Mutating a minibinder against a bacterial DUF4442 protein

The target is a bacterial protein containing a DUF4442 domain.

Target sequence: MNMNILEIPFVKLLNITQDENKLSLNEKKTLLNHLETTHAGAIYTLGETQSGLYLQNLFPSLQDKVIPILRDSKIKYKKPALGNLSASATCTEETRKKFQKIFEKKKRASIEITVNILNKDEEIIAIASFTWFIQSI

Its site lies mostly on strands, which supply Ile67, Ile69, Arg71, Arg108, Phe133, Gln135 and Ser136. Lys106 sits in a helix, and Lys107 and Ile137 in loops. The 83-residue binder meets this site with helix 4, helix 5 and the loop between them.

Starting binder: NEEAVEAFVRSTVGDKDVVRNMSPEDKRAFKVELAEKSGIAFALVESMFDHFAGQFDDEDIDDDEAELVLMAFIIQLRRAIRQ

Predicted structure:
């Protein structure tokens, strides 16, 4: 799974930027809805992209050895998306270890990554989860 | 073309029970035809298919996982065709 996530054309279209392991979506007039808040699809893409980057960093030894498929996702929009947004991904140690155990045995497993979307004041404006299916090549 | 190859794969090996019940002769015939339809070198087709089919040795694989395994196989084939 080792494409450069920022090279994905849709990610580039949204001008999602990276600082170390954190992705940001800069406020952009072309991404605003008629209520002048950031379009829900852009928020989702920020979350999905962050979950993919997080997964790459969590299991760097799988680089070029797997095919990842996004199987399922949920997102809850909690506050208006005003200004620049950033993403913060997490995965419990229990979830990480369960994935490793199953993947070592079957060479395929799923893993759920949770992502919080934050505004400049560090308020959570959306919470998402992304379930990735990872299969060895 | 990629669409024709995907349609062929889905119509022939899209069902995990069909794959599990394929004889060695059926598997070889499938790999030969897939290589012809896709233009991918036979050795690479064989490697990808054998890996794909081997996933169904797991008797506990459910229908949702089987679909993901099939999706991964089709993705690999499409990538190989584009090269």
């Amino acid at each position: 799974m080792n494409m450069n996530i920022l090279e994905i054309p849709f990610v580039k279209l949204l001008n999602i930027t990276q600082d170390e392991n954190k992705l940001s979506l800069n406020e952009k007039k072309t991404l605003l809805n008629h209520l002048e808040t950031t379009h829900a699809g852009a928020i989702y893409t920020l979350g999905e992209t962050q979950s993919g980057l997080y997964l790459q960093n969590l299991f760097p030894s799988l680089q070029d050895k797997v095919i990842p498929i996004l199987r399922d996702s949920k997102i809850k929009y909690k506050k208006p998306a005003l200004g620049n947004l950033s993403a913060s991904a997490t995965c419990t140690e229990e979830t990480r270890k369960k994935f490793q155990k199953i993947f070592e045995k079957k060479k395929r497993a799923s893993i759920e990554i949770t992502v919080n979307i934050l505004n400049k004041d560090e308020e959570i404006i959306a919470i998402a989860s992304f379930t990735w299916f990872i299969q060895s090549i | 073309n990629e669409e024709a190859v995907e349609a062929f794969v889905r119509s022939t090996v899209g069902d995990k029970d069909v794959v599990r019940n394929m004889s060695p002769e059926d598997k070889r015939a499938f790999k030969v035809e897939l290589a012809e339809k896709s233009g991918i070198a036979f050795a690479l087709v064989e490697s990808m298919f054998d890996h794909f089919a081997g996933q169904f040795d797991d008797e506990d694989i459910d229908d949702d996982e089987a679909e993901l395994v099939l999706m991964a196989f089709i993705i690999q084939l499409r990538r190989a065709i584009r090269q």

All structures and binding effects here are model predictions, so experiments could show something different. Each round mutates the current lead, initially this starting design, and is compared with it.

Round 1. Binder helix 5 takes Leu68 to Val, Val69 to Tyr, Ala72 to Glu and Arg79 to Asn. Leu68 rests against target Arg71 and Phe133, and Ala72 against target Ile67; the other two only graze the site. Would these mutations impair recognition? Prediction: Yes, severely. The model cannot place this variant reliably. A charge beside hydrophobic Ile67 may be costly, but no mutation is tested alone.

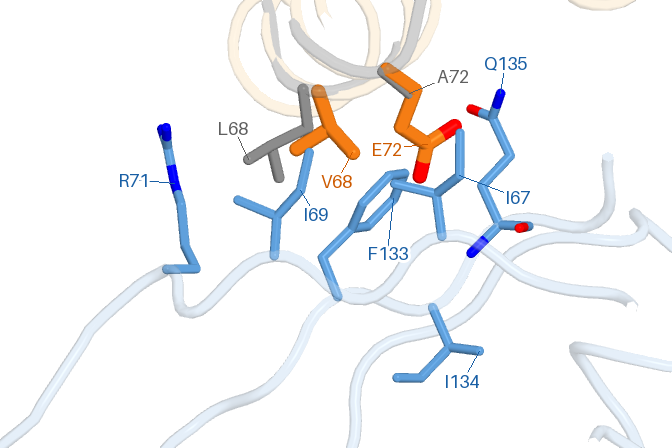
Leu68 to Val and Ala72 to Glu, overlaid on the earlier pose near target Ile67, Arg71 and Phe133, with old side chains gray, new ones orange and target residues blue. Here and below, any dashes link polar atoms that lie close in one sampled model; the discussion ignores those that don't recur across predictions.

Round 2. The mutations are Asp58 to Leu, Ile61 to Met, Leu68 to Ala and Arg79 to His. In the loop, Asp58 forms salt bridges with target Lys106 and Arg108, and Ile61 lies against that arginine. Leu68 touches target Arg71 and Phe133, while Arg79 skims target Ile67. True or false: the binder now binds less well? Prediction: True, far less well. No dependable binding arrangement emerges, possibly because charge pairing and packing are removed together.

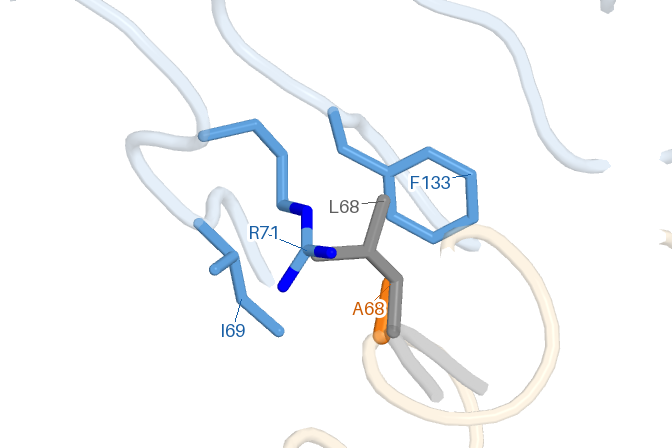
Leu68 to Ala beside target Ile69, Arg71 and Phe133.

Round 3. Binder Asp64, in helix 5, forms a salt bridge with target Arg71. Is Asp64 to Lys a help, a hindrance or neither? Prediction: A major hindrance. The binder's placement becomes uncertain, probably because two positive charges replace an attractive pair.

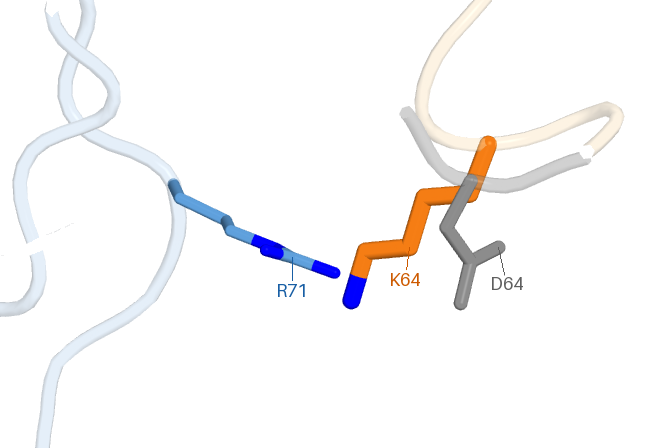
Asp64 to Lys beside target Arg71.

Round 4. Ile61, in the binder's loop, lies against target Arg108. Can Ile61 to Leu be regarded as beneficial? Prediction: Yes, it is beneficial, and this variant becomes the current lead. Leucine keeps that contact, while binder Gln55 gains a hydrogen bond to the backbone of target Lys106 and binder Asp60 a salt bridge with its side chain. Moving the side chain's branch away from the backbone may let the loop settle more favorably.

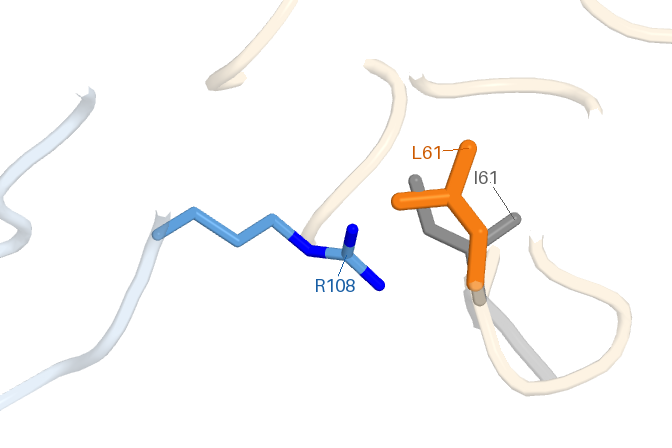
Ile61 to Leu beside target Arg108.

Round 5. Binder Glu65, in helix 5, pairs with target Arg108. What does Glu65 to Gln do to binding strength? Prediction: It decreases sharply. Glutamine finds no lasting partner, and binder Gln55 loses its bond to the target Lys106 backbone. Since the two side chains are similar in size, the missing negative charge is the likely cause.

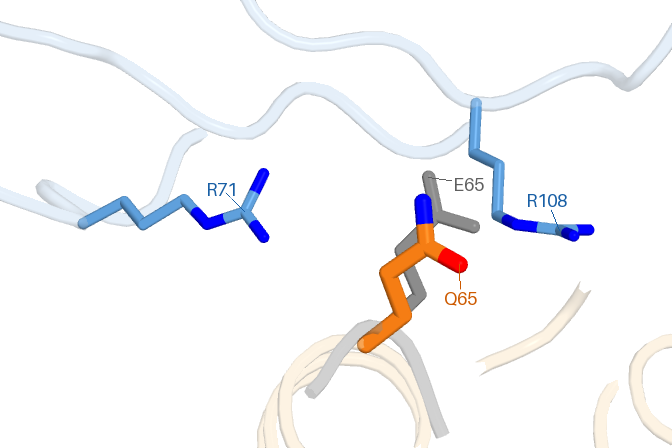
Glu65 to Gln near target Arg71 and Arg108.

Round 6. Helix 5 takes Glu65 to Gln, Leu68 to Ala, Met71 to Gly and Ala72 to Ser. On the target, Glu65 pairs with Arg108, Leu68 touches Arg71 and Phe133, Met71 touches Ile69, and Ala72 meets Ile67 and Gln135. Would recognition suffer? Prediction: Yes, greatly. No reliable complex is found. Gln65 is already harmful alone, and the other mutations probably thin the hydrophobic face, with glycine also loosening the helix.

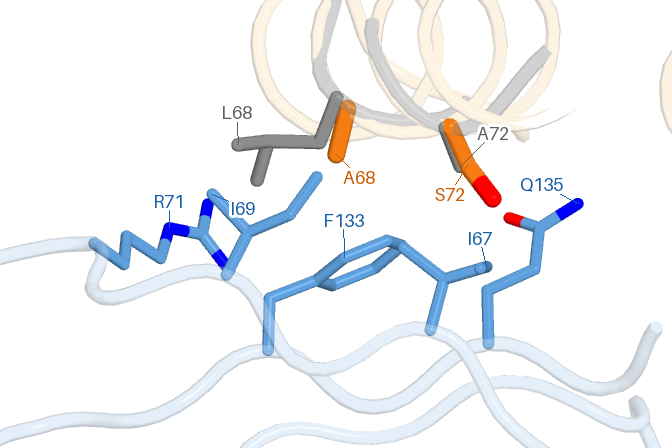
Leu68 to Ala and Ala72 to Ser, overlaid on the earlier pose near target Ile67, Arg71 and Phe133.

Round 7. Binder Leu68 sits against target Arg71 and Phe133. True or false: with Leu68 to Phe, binding falls below that of the current lead? Prediction: True, far below. The ring keeps both contacts and reaches target Ile69, and binder Asp64 regains a salt bridge to target Arg71 that had faded in the lead. However, binder Gln55 loses its bond to the target Lys106 backbone. The bulkier ring may shift the binder, so extra contacts need not mean a better fit.

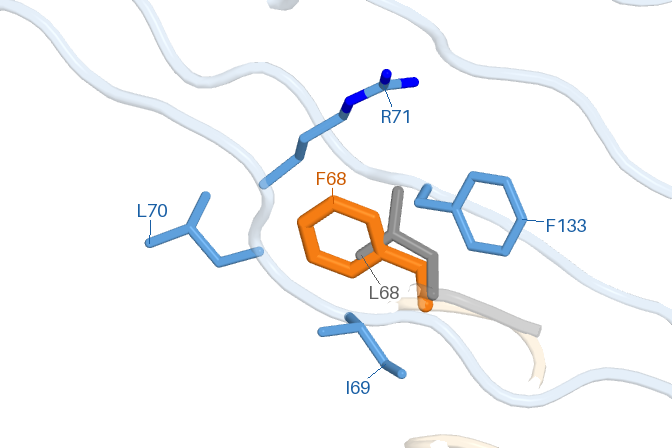
Leu68 to Phe among target Ile69, Arg71 and Phe133.

Round 8. What is the verdict on Leu68 to Lys, at the same binder position facing target Arg71 and Phe133: help, hindrance or neither? Prediction: A serious hindrance. The model finds no convincing placement. Lysine brings a positive charge to an aromatic ring and another positive charge, and together with the phenylalanine result this suggests that both size and hydrophobicity matter here.

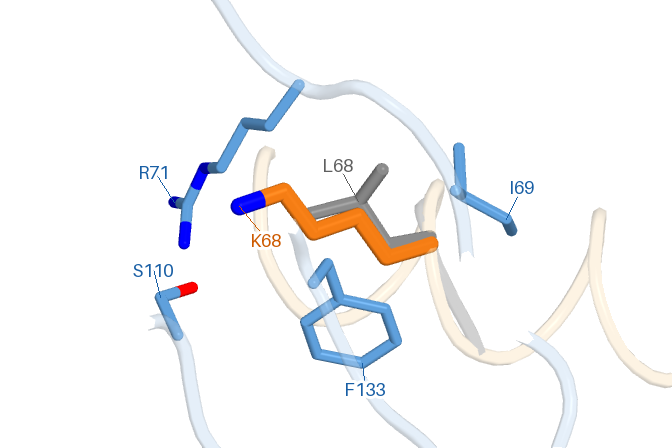
Leu68 to Lys, overlaid on the earlier pose near target Ile69, Arg71 and Phe133.

Round 9. Arg79, late in binder helix 5, only brushes target Ile67. Does Arg79 to Leu benefit engagement? Prediction: No, it is detrimental. Leucine makes no lasting target contact, and binder Gln55 and Asp60 lose their bonds to target Lys106. The local contacts do not explain these distant losses.

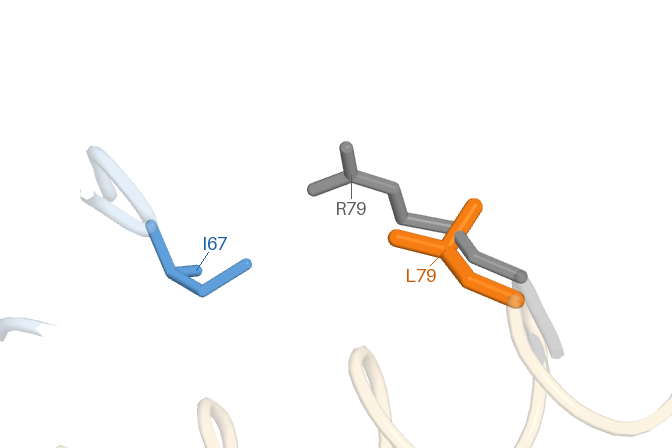
Arg79 to Leu near target Ile67.

Round 10. The binder takes His51 to Phe, Asp60 to Glu, Glu65 to Asp and Ile75 to Thr. His51, in helix 4, hydrogen-bonds to the target Ser136 backbone and touches Ile137. Asp60 pairs with target Lys106, Glu65 with target Arg108, and Ile75 covers target Ile67 and Ile69. How does binding strength respond? Prediction: It decreases. Phe51 lies against target Lys107, Gln135 and Ser136 without a hydrogen bond. Glu60 keeps its partner, Asp65 switches to target Arg71, and Thr75 retains only target Ile67. Binder Gln55 also loses its backbone bond. Lost hydrogen bonding and packing may both contribute.

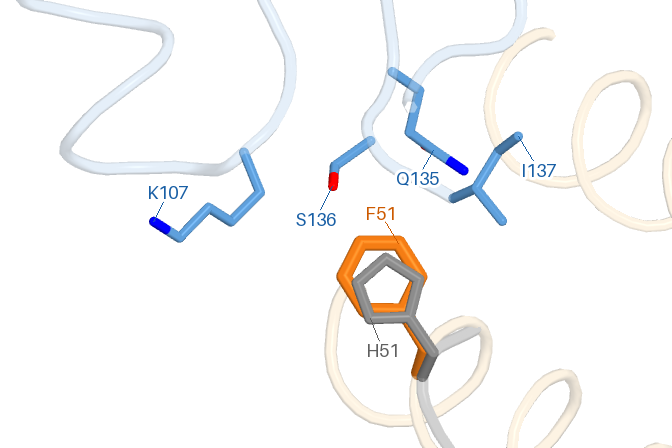
His51 to Phe near target Lys107, Gln135, Ser136 and Ile137.

Round 11. The mutations are Leu61 to Met, Leu68 to Ile, Val69 to Ile and Met71 to Tyr. The old residues touch, respectively, target Arg108, Arg71 with Phe133, Gln135, and Ile69. Would this set impair recognition? Prediction: Yes, badly. The variant cannot be positioned with confidence. Its side chains remain largely hydrophobic, so shape may be the problem, though no single mutation can be blamed.

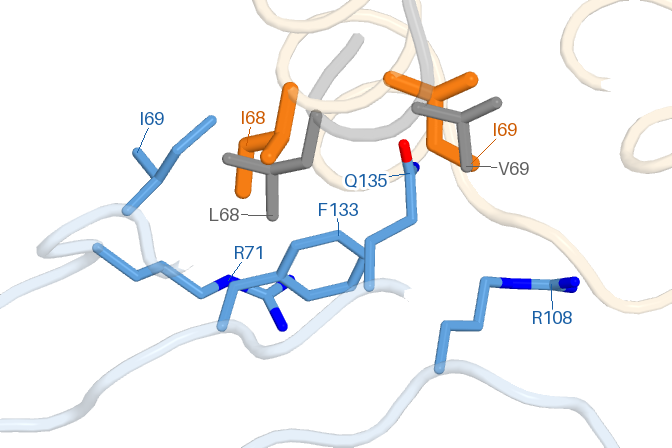
Leu68 to Ile and Val69 to Ile near target Arg71, Phe133 and Gln135.

Round 12. In the current lead, binder Asp64 hardly reaches target Arg71. True or false: Asp64 to Glu weakens binding? Prediction: False; it binds better, and Glu64 joins Leu61 in the current lead. Glutamate forms a salt bridge with the arginine, probably because its extra methylene carries the negative charge across the gap.

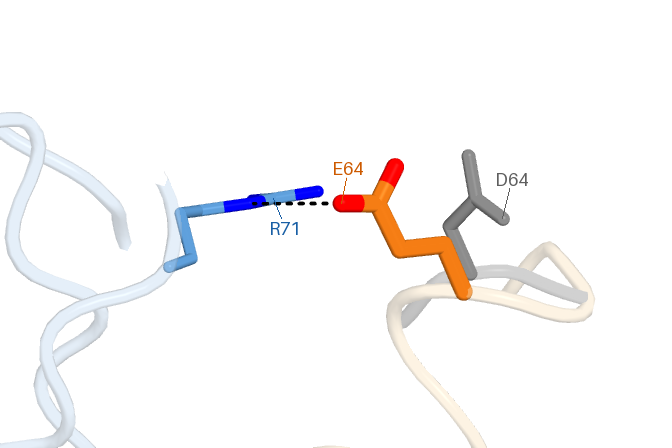
Asp64 to Glu beside target Arg71.

Round 13. Binder Met71, in helix 5, leans on target Ile69. Does Met71 to Gln help, hinder or do neither? Prediction: It hinders. Glutamine scarcely touches the isoleucine. Binder Glu64 gains packing against target Arg71, but His51 loses packing against target Ser136, and Gln55 and Asp60 lose their bonds to target Lys106. In this setting, a polar amide seems a poorer partner for Ile69.

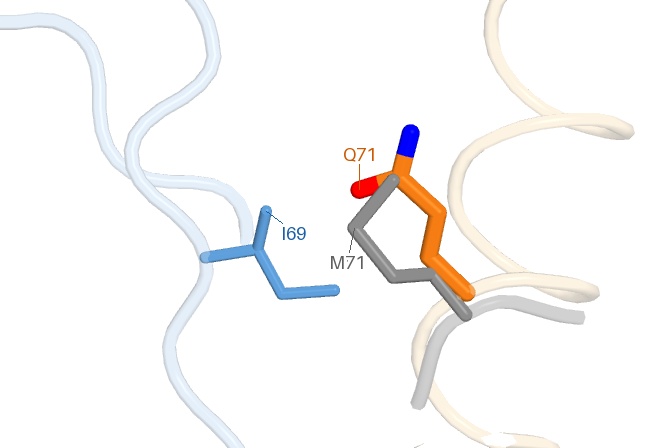
Met71 to Gln beside target Ile69.

Round 14. The binder takes Gln55 to Tyr, Leu61 to Met, Val69 to Thr and Ala72 to Ser. Gln55, in helix 4, hydrogen-bonds to target Arg108 and the Lys106 backbone, and touches Gln135. Leu61 meets target Arg108, Val69 grazes the site, and Ala72 contacts target Ile67 and Gln135. Is the combination beneficial? Prediction: No, it is highly detrimental. Tyr55 bonds instead to the backbone of target Lys107 and Ser136, Met61 keeps its contact, Thr69 hydrogen-bonds to target Gln135, and Ser72 makes only glancing contact. The new bonds apparently fail to compensate for what is lost.

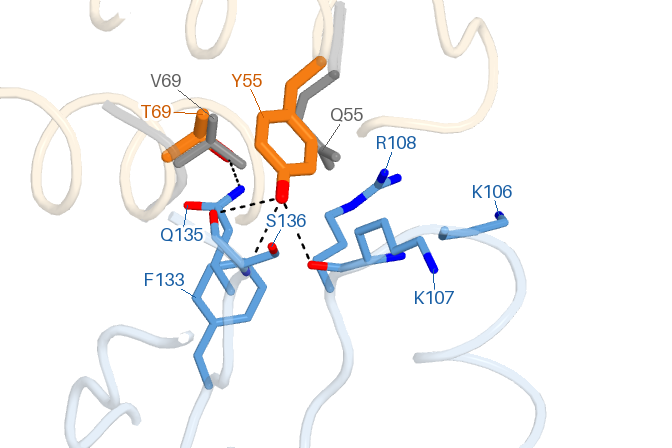
Gln55 to Tyr and Val69 to Thr near target Lys106, Lys107, Arg108, Gln135 and Ser136.

Round 15. The mutations are His51 to Phe, Leu61 to Gln, Val69 to Ala and Arg79 to Met. His51 hydrogen-bonds to target Ser136 and touches Ile137, Leu61 lies against target Arg108, and the others only skim the site. What is the impact on binding strength? Prediction: It drops steeply. No trustworthy complex results. Removing histidine's hydrogen bonds and leucine's packing could both contribute.

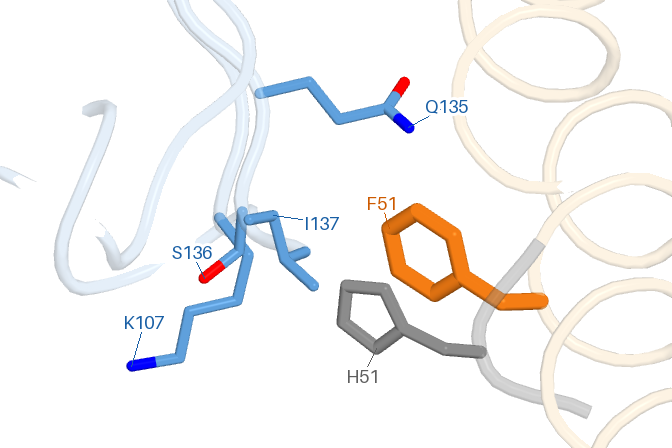
His51 to Phe beside target Gln135, Ser136 and Ile137.

Round 16. The binder takes Gly54 to Ser in helix 4, Glu59 to Pro in the loop, Glu65 to Asp and Met71 to Gln. Gly54 and Glu59 have no persistent target contact, Glu65 pairs with target Arg108, and Met71 touches target Ile69. Would recognition be impaired? Prediction: No, it would improve, and all four mutations enter the current lead. Asp65 pairs with target Arg71, Gln71 only brushes target Ile69, and Ser54 and Pro59 have no steady target partner. Serine and proline might steady the backbone, but no mutation can be credited individually. Gln71 is unfavorable alone, so context appears to matter.

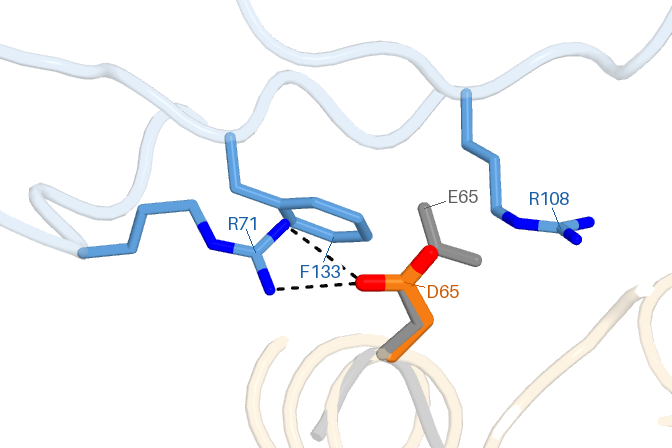
Glu65 to Asp near target Arg71, Arg108 and Phe133.

The round 16 design is the best overall, with a confidently modelled interface and far better predicted binding than the start. It carries Ser54, Pro59, Leu61, Glu64, Asp65 and Gln71.

Final binder: NEEAVEAFVRSTVGDKDVVRNMSPEDKRAFKVELAEKSGIAFALVESMFDHFASQFDDPDLDDEDAELVLQAFIIQLRRAIRQ

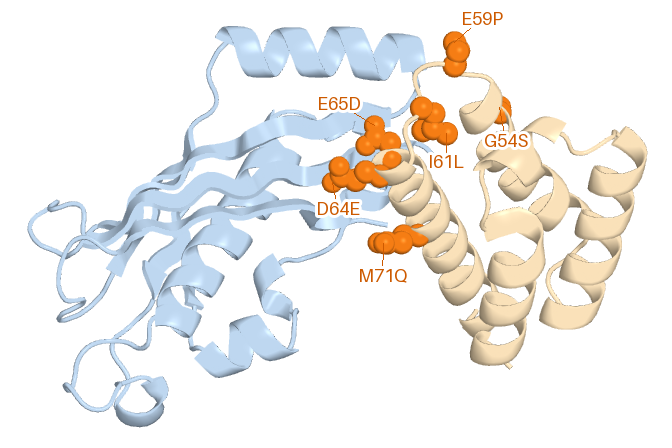
The final complex, with the target pale blue, the binder pale orange and side chains that differ from the start as orange spheres.

What does this target want from a binder? The predictions favor acidic side chains facing its positive charges: binder Asp58 against target Lys106 and Arg108, Asp60 against Lys106, and Glu64 and Asp65 against Arg71. They favor leucine at binder position 61, against target Arg108, and at 68, against target Arg71 and Phe133. The best design also keeps Ala72, Ile75 and Gln76 around target Ile67, and hydrogen bonds from His51 to target Ser136 and from Gln55 to target Arg108 and the Lys106 backbone, although these binder positions are never mutated alone.

The predictions discourage a positive charge at binder position 64, a neutral amide at 65, an aromatic ring or positive charge at 68, and leucine at 79. Glutamine at 71 is favored only as part of the final combination.